Student: The target is UPF0102 protein B0F89_11286, from Campylobacterota.

Target sequence: MIGKTLSKNKGNLAENKACEFLISQNFKIIEKNFYAKKLGEIDIIAKKNSIYHFCEVKSANDYETAVNNISKSKISKLTRSIDYYLQIKNLNTAYTLDAIIVVDEEITHLENITF

Starting minibinder sequence: GVAEQVKNIESTNNDHLHKAKAASERARDKAFARAVLKTLSKANKRYTALIIKALALRHRGEPLAEVQGALKKAEEVVEFVAAVTSAFEAIVNQ

Co-folded model of the target and the binder:
Amino acid sequence: MIGKTLSKNKGNLAENKACEFLISQNFKIIEKNFYAKKLGEIDIIAKKNSIYHFCEVKSANDYETAVNNISKSKISKLTRSIDYYLQIKNLNTAYTLDAIIVVDEEITHLENITF
Amino acid sequence: GVAEQVKNIESTNNDHLHKAKAASERARDKAFARAVLKTLSKANKRYTALIIKALALRHRGEPLAEVQGALKKAEEVVEFVAAVTSAFEAIVNQ
């Protein structure tokens, strides 16, 4: 119970740090925690230079753990969630699926992870 | 430093990937374009793994030479991505 609550708070903090980082890099935050029904949640939707960036935030104690948590199943769900978002917003736009890795307060933005 | 080096390599790789995607939308031979994008997708997966390896080595405090070795391999993958993208653009623009 306590561990589950702490884990959720740590995830929320990582998402806030990721948003602050993106803003500092001149991204406009369009939406956070977009719920695509049973497909799941898109953590951050941002825009820069007319490109939509759909960001998955991963916080872990090391880089391998953060990246290994991005499974094929999660990628597939994220891709369908993005398609749903574009459909309901009637958007025909360039976009990427990005990972924002948070390890020991260091933020690494990896664009286009599913190219 | 390493962080700035990663940022520069990442920017270069993404520029090429964007160019390849745009060329694929203009391509007349859609099956060929899909094959090219699949090749670049495999390269990008290797590239991402190498960047993560470099960051992990640095985070663990491994020798700088090990970190730089991983980054050099990542740069070599970006060189491959650039070459494939340039060749693809040349074919599409004929």
């Amino acid at each position: 119970m306590i561990g589950k609550t702490l884990s959720k708070n740590k995830g929320n903090l990582a998402e806030n740090k990721a948003c602050e980082f993106l803003i500092s890099q001149n991204f406009k935050i369009i939406e956070k925690n977009f719920y695509a029904k049973k497909l799941g949640e898109i953590d951050i939707i941002a825009k820069k230079n007319s490109i939509y960036h759909f960001c998955e935030v991963k916080s872990a104690n090391d880089y391998e753990t953060a990246v290994n948590n991005i499974s094929k199943s999660k990628i597939s769900k994220l891709t369908r969630s993005i398609d749903y978002y574009l459909q309901i917003k009637n958007l025909n736009t360039a976009y990427t699926l990005d990972a924002i890795i948070v390890v020991d307060e260091e933020i690494t933005h990896l664009e286009n992870i599913t190219f | 430093g390493v962080a700035e080096q990663v940022k520069n390599i990442e920017s270069t790789n993404n520029d090429h990937l964007h160019k390849a995607k745009a060329a694929s939308e203009r391509a007349r031979d859609k099956a060929f374009a899909r094959a090219v994008l699949k090749t670049l997708s495999k390269a990008n997966k290797r590239y991402t793994a190498l960047i993560i390896k470099a960051l992990a080595l640095r985070h663990r405090g491994e020798p700088l030479a090990e970190v730089q070795g991983a980054l050099k391999k990542a740069e070599e993958v970006v060189e491959f991505v650039a070459a494939v993208t340039s060749a693809f653009e040349a074919i599409v623009n004929q």

All structures and binding effects here are computed predictions, untested by experiment.

Binder L37 rests against target F115. If L37I were made, would binding suffer?

Tutor: No, it is predicted to hold steady. Isoleucine also meets target F115, so a nonpolar side chain of the same size seems to serve equally well. The starting design remains the template.

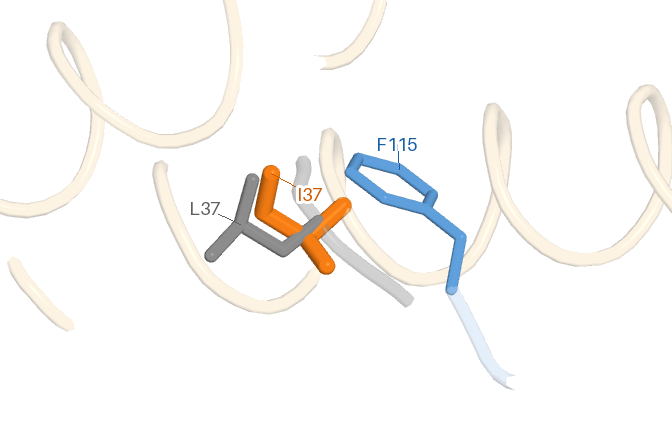
L37I beside target F115, with the old side chain gray, the new one orange and target residues blue. Here and below, any dashes link polar atoms that lie close in one sampled model; the description keeps to bonds found in a majority of the models.

Student: What's the binding outcome of E10K/L37F/R60Y? Binder E10 touches target L110 and hydrogen-bonds to the E111 backbone, L37 meets target F115, and R60 forms a salt bridge with target E64.

Tutor: A large predicted reduction. K10 bonds to the target's H109 backbone instead, F37 stays on F115, and Y60 only grazes target N61 and Y63. Binder K7 and S41 lose their hydrogen bonds too. The missing salt bridge may matter, but these replacements cannot be judged separately here.

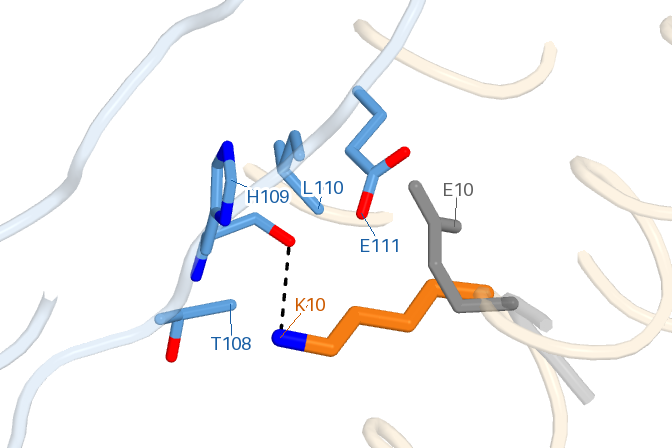
E10K with target T108, H109, L110 and E111.

Student: How does A56S/H59R/E62K alter the interaction? Binder A56 brushes target Y63 and E64, H59 contacts target Y63 and V103 and hydrogen-bonds to D104, and binder E62, in a loop, has no steady partner.

Tutor: It leaves the predicted interaction essentially unaltered, so the template stays. S56 hydrogen-bonds to target E64. R59 lies against target D62, Y63 and V103, bonds to the N61 backbone and forms a salt bridge with D104. These polar gains may only repay the cost of shedding water.

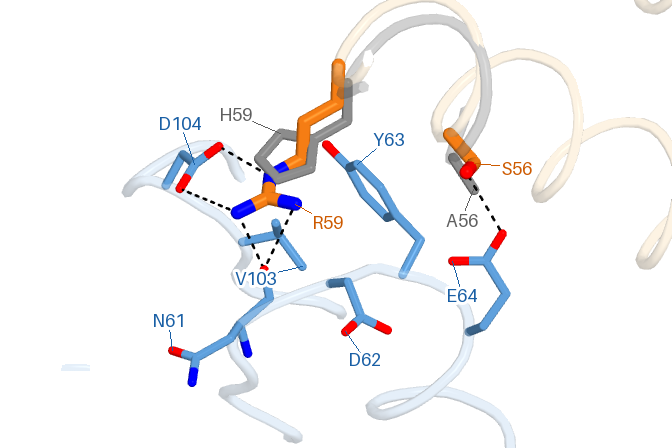
H59R and A56S with target N61, D62, Y63, E64, V103 and D104.

Student: Binder S41 hydrogen-bonds to the target's F115 backbone, and L55 sits against target Y63 and T108. Would binding suffer with S41L/L55W?

Tutor: Yes, it is expected to suffer. Both new side chains keep those neighbors, but leucine cannot make serine's hydrogen bond, and binder H59 loses target V103 and D104. The missing hydroxyl or the bulky tryptophan could be responsible.

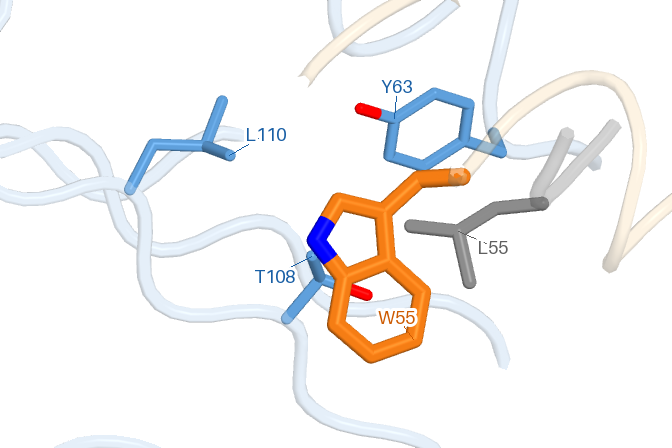
L55W with target Y63, T108 and L110.

Student: Binder H18, on the first helix, touches the target's I51. What's the outcome of H18M?

Tutor: A large improvement in predicted binding, and this design becomes the template. M18 reaches both I51 and T96 on the target's strands, while binder N14 gains hydrogen bonds to target E111 and N112. Flexible, nonpolar methionine probably fits this patch better than a polar ring does.

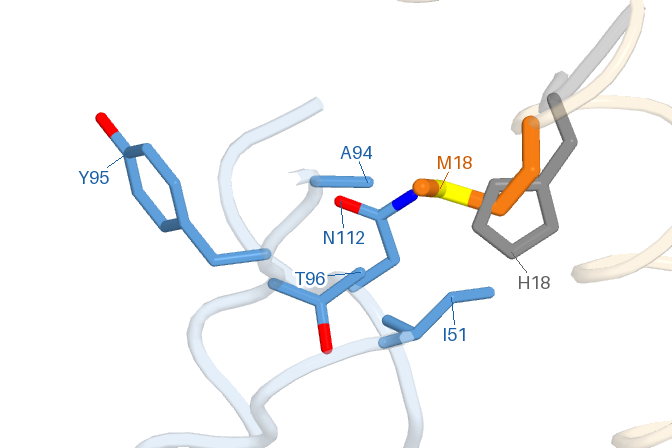
H18M with target I51, A94, Y95, T96 and N112.

Student: How does E10A/L17F/R58M change the interaction? Binder E10 contacts target L110 and E111, L17 lies against target N112 and F115, and R58 forms a salt bridge with target E106.

Tutor: The modeled interaction is greatly diminished. A10 and M58 have no lasting contacts, and F17 keeps only target F115. Binder N14 also loses its bond to target N112, and binder L40 leaves F115. Removing polar links from both helices plausibly contributes.

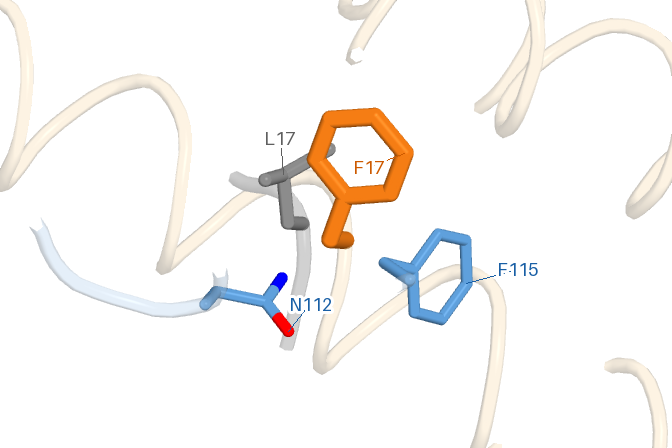
L17F with target N112 and F115.

Student: If N14R/L37K/I52L were made, would binding suffer? Binder N14 bonds to target E111 and N112, L37 meets target F115, and I52 nestles against target Y63, V67 and L110.

Tutor: Yes, predicted binding would suffer greatly. R14 makes a salt bridge with target E111 but gives up N112, K37 hardly reaches target F115, and L52 keeps target V67 while trading Y63 and L110 for I101. The new charge pair apparently cannot offset the disturbed nonpolar contacts.

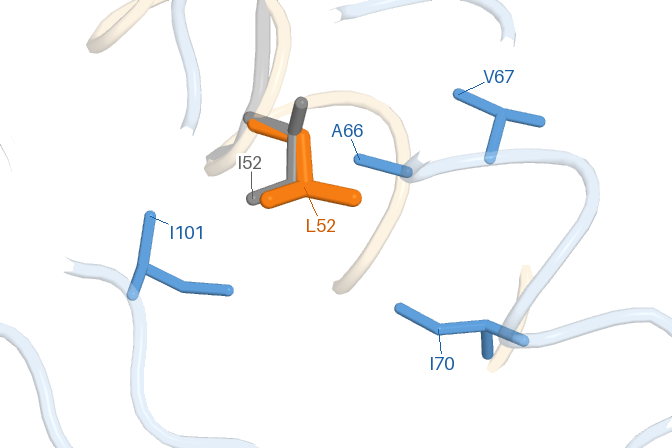
I52L with target A66, V67, I70 and I101, the old binder superimposed on the new pose.

Student: What comes of L40N/N44L/I52K? Binder L40 touches target F115, N44 hydrogen-bonds to the target's N112 backbone, and I52 meets target Y63, V67 and L110.

Tutor: A large predicted reduction. The binder has no reliable placement, so its new contacts are unknown. Putting polar groups on nonpolar patches while removing a hydrogen bond is a likely cause.

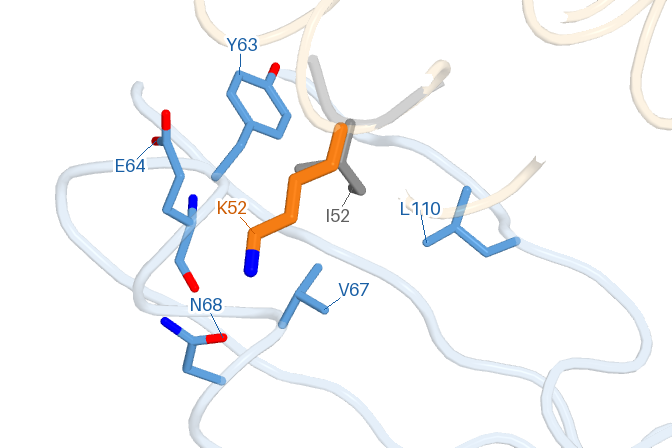
I52K with target Y63, E64, V67, N68 and L110, the variant overlaid on the template's pose.

Student: Binder L55 contacts target Y63 and T108. How does L55I alter the interaction?

Tutor: It is sharply diminished in the prediction. I55 touches the same residues, and binder H59 loses contact with target D62, which hardly explains so large a drop. Branching next to the backbone may suit this helical site poorly.

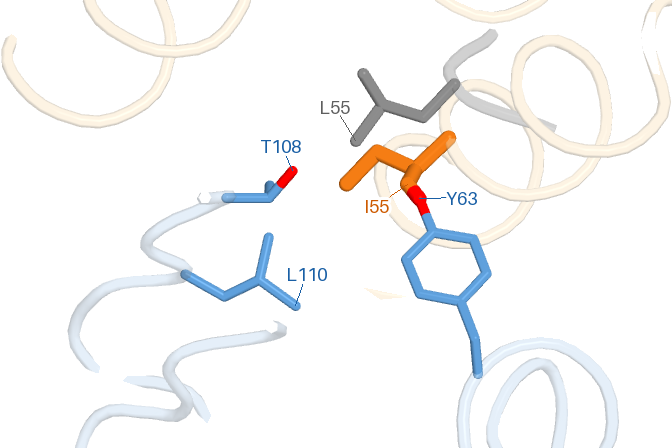
L55I with target Y63, T108 and L110.

Student: Would L37F/H59V hurt binding? Binder L37 meets target F115, while H59 touches target D62, Y63 and V103 and bonds to D104.

Tutor: Yes, predicted binding falls steeply. F37 keeps target F115, but V59 retains only target V103, and binder N14 loses target E111. Valine is probably too short to cover histidine's patch and cannot supply its hydrogen bond, though F37 may share the blame.

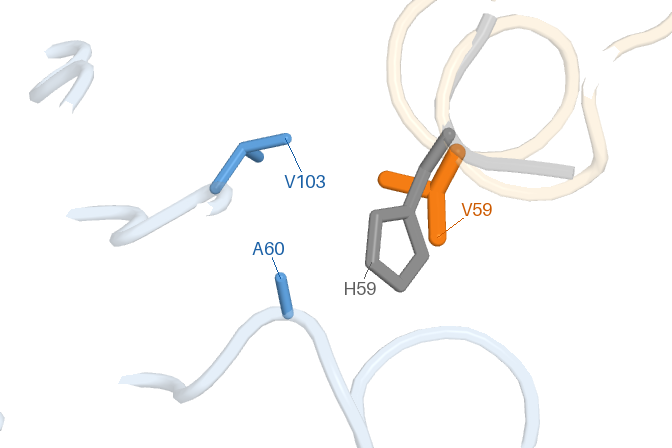
H59V with target A60 and V103, the old binder superimposed on the new pose.

Student: What's the binding outcome of E10F/L17E? Binder E10 touches target L110 and bonds to the E111 backbone, and L17 contacts target N112 and F115.

Tutor: A large predicted reduction, with no dependable bound arrangement to inspect. Phenylalanine cannot make glutamate's hydrogen bond, and E17 would bring a charge beside the target's F115 ring. Either could be costly.

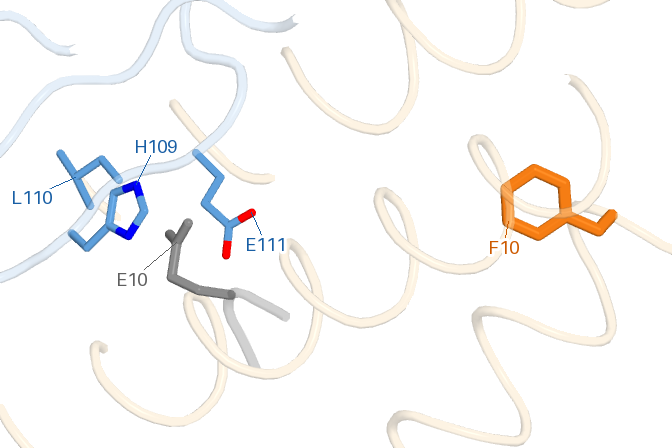
E10F with target H109, L110 and E111, the variant overlaid on the template's pose.

Student: How does L17R/L55I/R58Q affect the interaction? Binder L17 meets target N112 and F115, L55 meets target Y63 and T108, and R58 pairs with target E106.

Tutor: The predicted interaction is much weaker, and the binder's position is too uncertain to assign contacts. L55I is damaging by itself, so this says little about the charge added at position 17 or removed at 58.

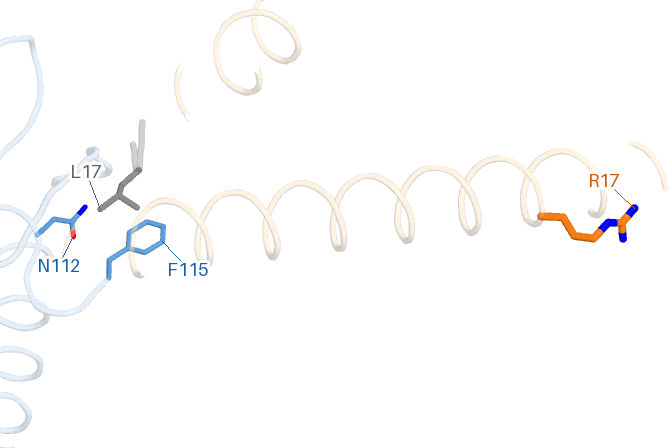
L17R with target N112 and F115, the variant overlaid on the template's pose.

Student: Starting again from binder L17 on target N112 and F115, and R58 paired with target E106, would binding suffer with L17Y/R58K?

Tutor: Yes, heavily, according to the prediction. K58 preserves the salt bridge, but Y17 keeps only target F115, and binder M18 loses target I51 and T96. The larger ring may displace its neighbor, although an effect of lysine cannot be excluded.

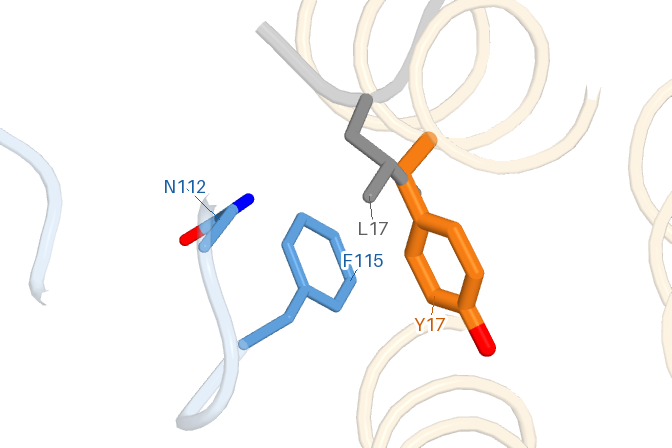
L17Y with target N112 and F115.

Student: What's the outcome of K7N/S41Y? Binder K7 hydrogen-bonds to target Q25, and S41 touches target F115 and bonds to its backbone.

Tutor: A large reduction in computed binding. N7 contacts target F21 and bonds to the H109 backbone. Y41 touches target F115 without the hydrogen bond, while binder L37 loses F115 and binder N44 loses its bond to target N112. Tyrosine may crowd a site suited to serine.

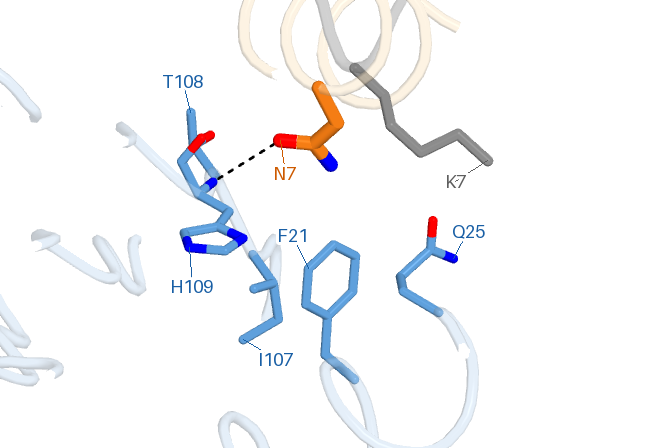
K7N with target F21, Q25, I107, T108 and H109.

Student: How does L37F alone alter the interaction, given that binder L37 rests on target F115?

Tutor: The predicted interaction is diminished. F37 still meets F115, and binder K21 even gains contacts with target Y95, N112 and F115, so the contacts don't explain the loss. Since isoleucine is tolerated, the ring may simply be too bulky. The steeper drop with L37F/H59V suggests that H59V carries its own cost.

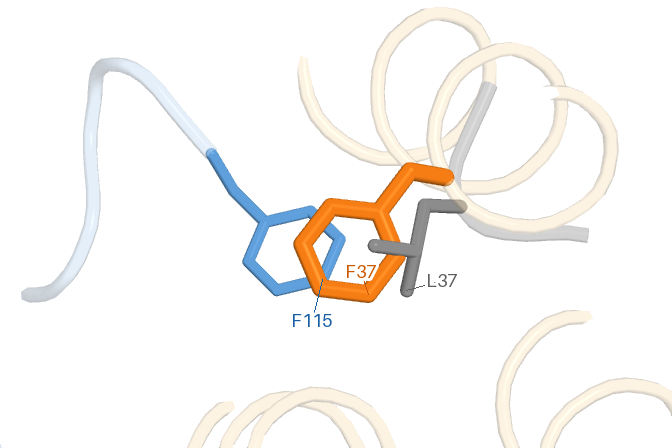
L37F beside target F115.

Student: If E10Y/L17Y/N44G were made, would binding suffer? Binder E10 touches target L110 and bonds to the E111 backbone, L17 meets target N112 and F115, and N44 bonds to the target's N112 backbone.

Tutor: Yes, it is expected to suffer greatly. Y10 lies against target L110 and E111 without the hydrogen bond, Y17 keeps only target F115, and G44 has no stable partner. Binder L37 loses F115, and binder M18 again loses its contacts alongside Y17. Crowding and the lost bonds to the target's backbone probably both contribute.

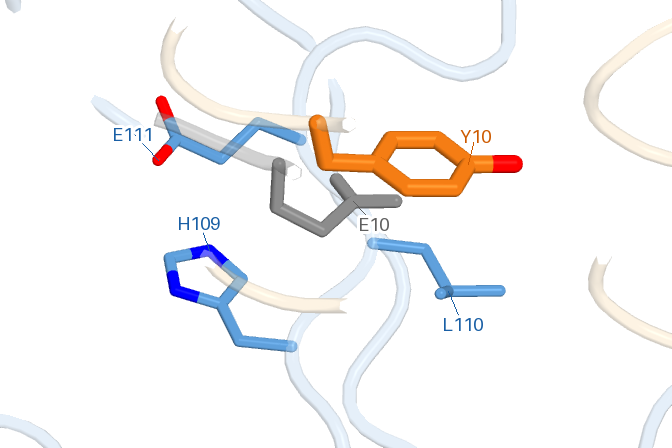
E10Y with target H109, L110 and E111.

Student: What's the binding outcome of A3P/A56S? Binder A3 has no steady contact, and A56 only skims target Y63 and E64.

Tutor: A predicted improvement, making this the template, with M18 retained. P3 grazes target E106, S56 hydrogen-bonds to target E64, and binder I52 trades target L110 for E64. The serine bond may help, but it also appears in the neutral A56S/H59R/E62K design, so neither replacement earns sole credit.

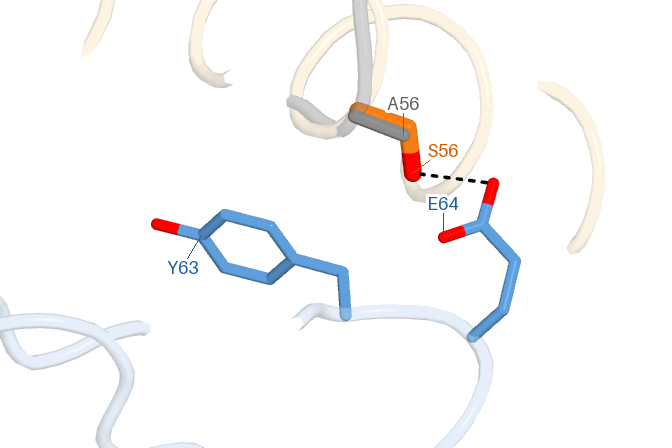
A56S with target Y63 and E64.

Student: How does K7N/Y47K/I51V alter the interaction? Binder K7 now leans on target Q25, Y47 has no regular partner, and the binder's I51 lightly brushes target L110.

Tutor: The predicted interaction is enhanced, and all three replacements join the template. N7 rests against target F21, while K47 and V51 make only glancing contact with target E111 and L110, respectively. The contacts don't single out a cause. Still, N7's presence here points to tyrosine as the likelier problem in K7N/S41Y.

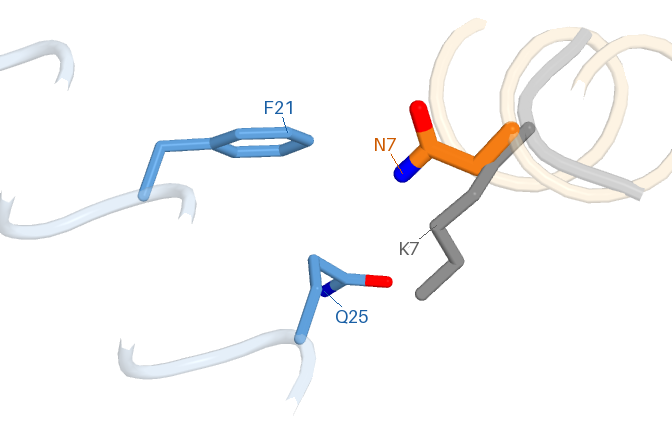
K7N with target F21 and Q25.

Student: Would binding suffer with N7R/A31R/K72N? Binder N7 touches target F21, while binder A31 and K72 make no steady contact.

Tutor: No, it is predicted to hold steady, and the template is unchanged. R7 reaches target F21 and Q25, while R31 and N72 stay out of contact. Position 7 seems to accept polar side chains of different lengths.

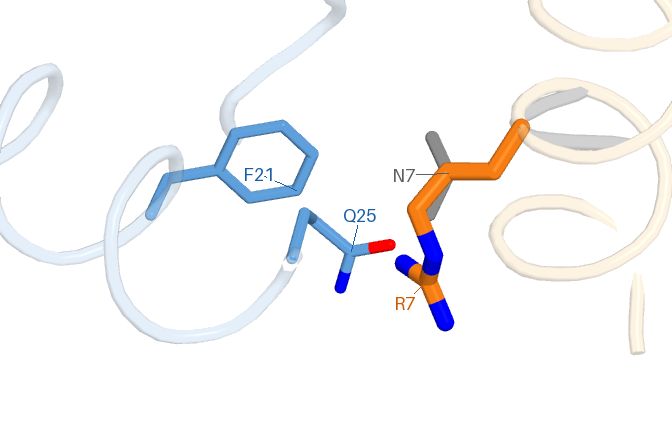
N7R with target F21 and Q25.

Student: Which design comes out best overall?

Tutor: The one carrying A3P/K7N/H18M/Y47K/I51V/A56S, which is predicted to bind far better than the start.

Its sequence is: GVPEQVNNIESTNNDHLMKAKAASERARDKAFARAVLKTLSKANKRKTALVIKALSLRHRGEPLAEVQGALKKAEEVVEFVAAVTSAFEAIVNQ

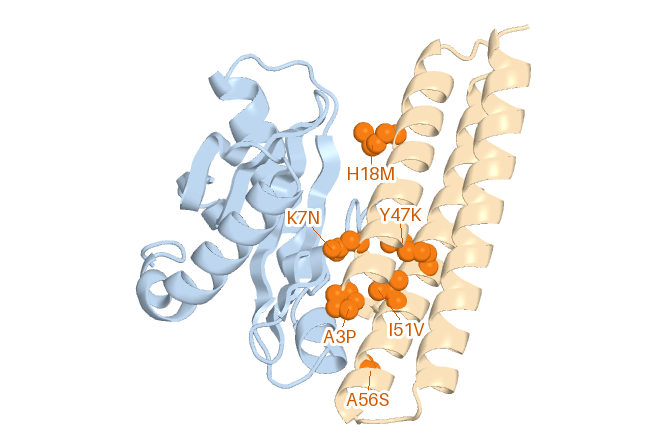
The final complex, with the target pale blue, the binder pale orange and side chains that differ from the start as orange spheres.

Student: What does this target want from a binder?

Tutor: The predictions favor nonpolar side chains of closely matched shape. The clearest gain is binder M18 against target I51 and T96. Binder L17, L37 and L40 surround target F115, with isoleucine tolerated at 37. Binder I52 and L55 share target Y63, with I52 also covering target V67 and L110, and L55 reaching target T108.

Around these patches, the favored designs keep polar links. Binder E10, S41 and N44 bond to the target's backbone at E111, F115 and N112, respectively, and binder N14 bonds to target E111 and N112. Among the target's acidic residues, E64 pairs with binder S56 and R60, D104 with binder H59, and E106 with binder R58. Support for these links comes from combined replacements, so their individual worth is less certain.

The predictions disfavor isoleucine at binder position 55 and phenylalanine at 37, even though both keep their neighbors. More tentatively, they argue against aromatic or charged residues at 17, bulk at 41, charges on the nonpolar patches, and replacements that strip away the hydrogen bonds and salt bridges around them.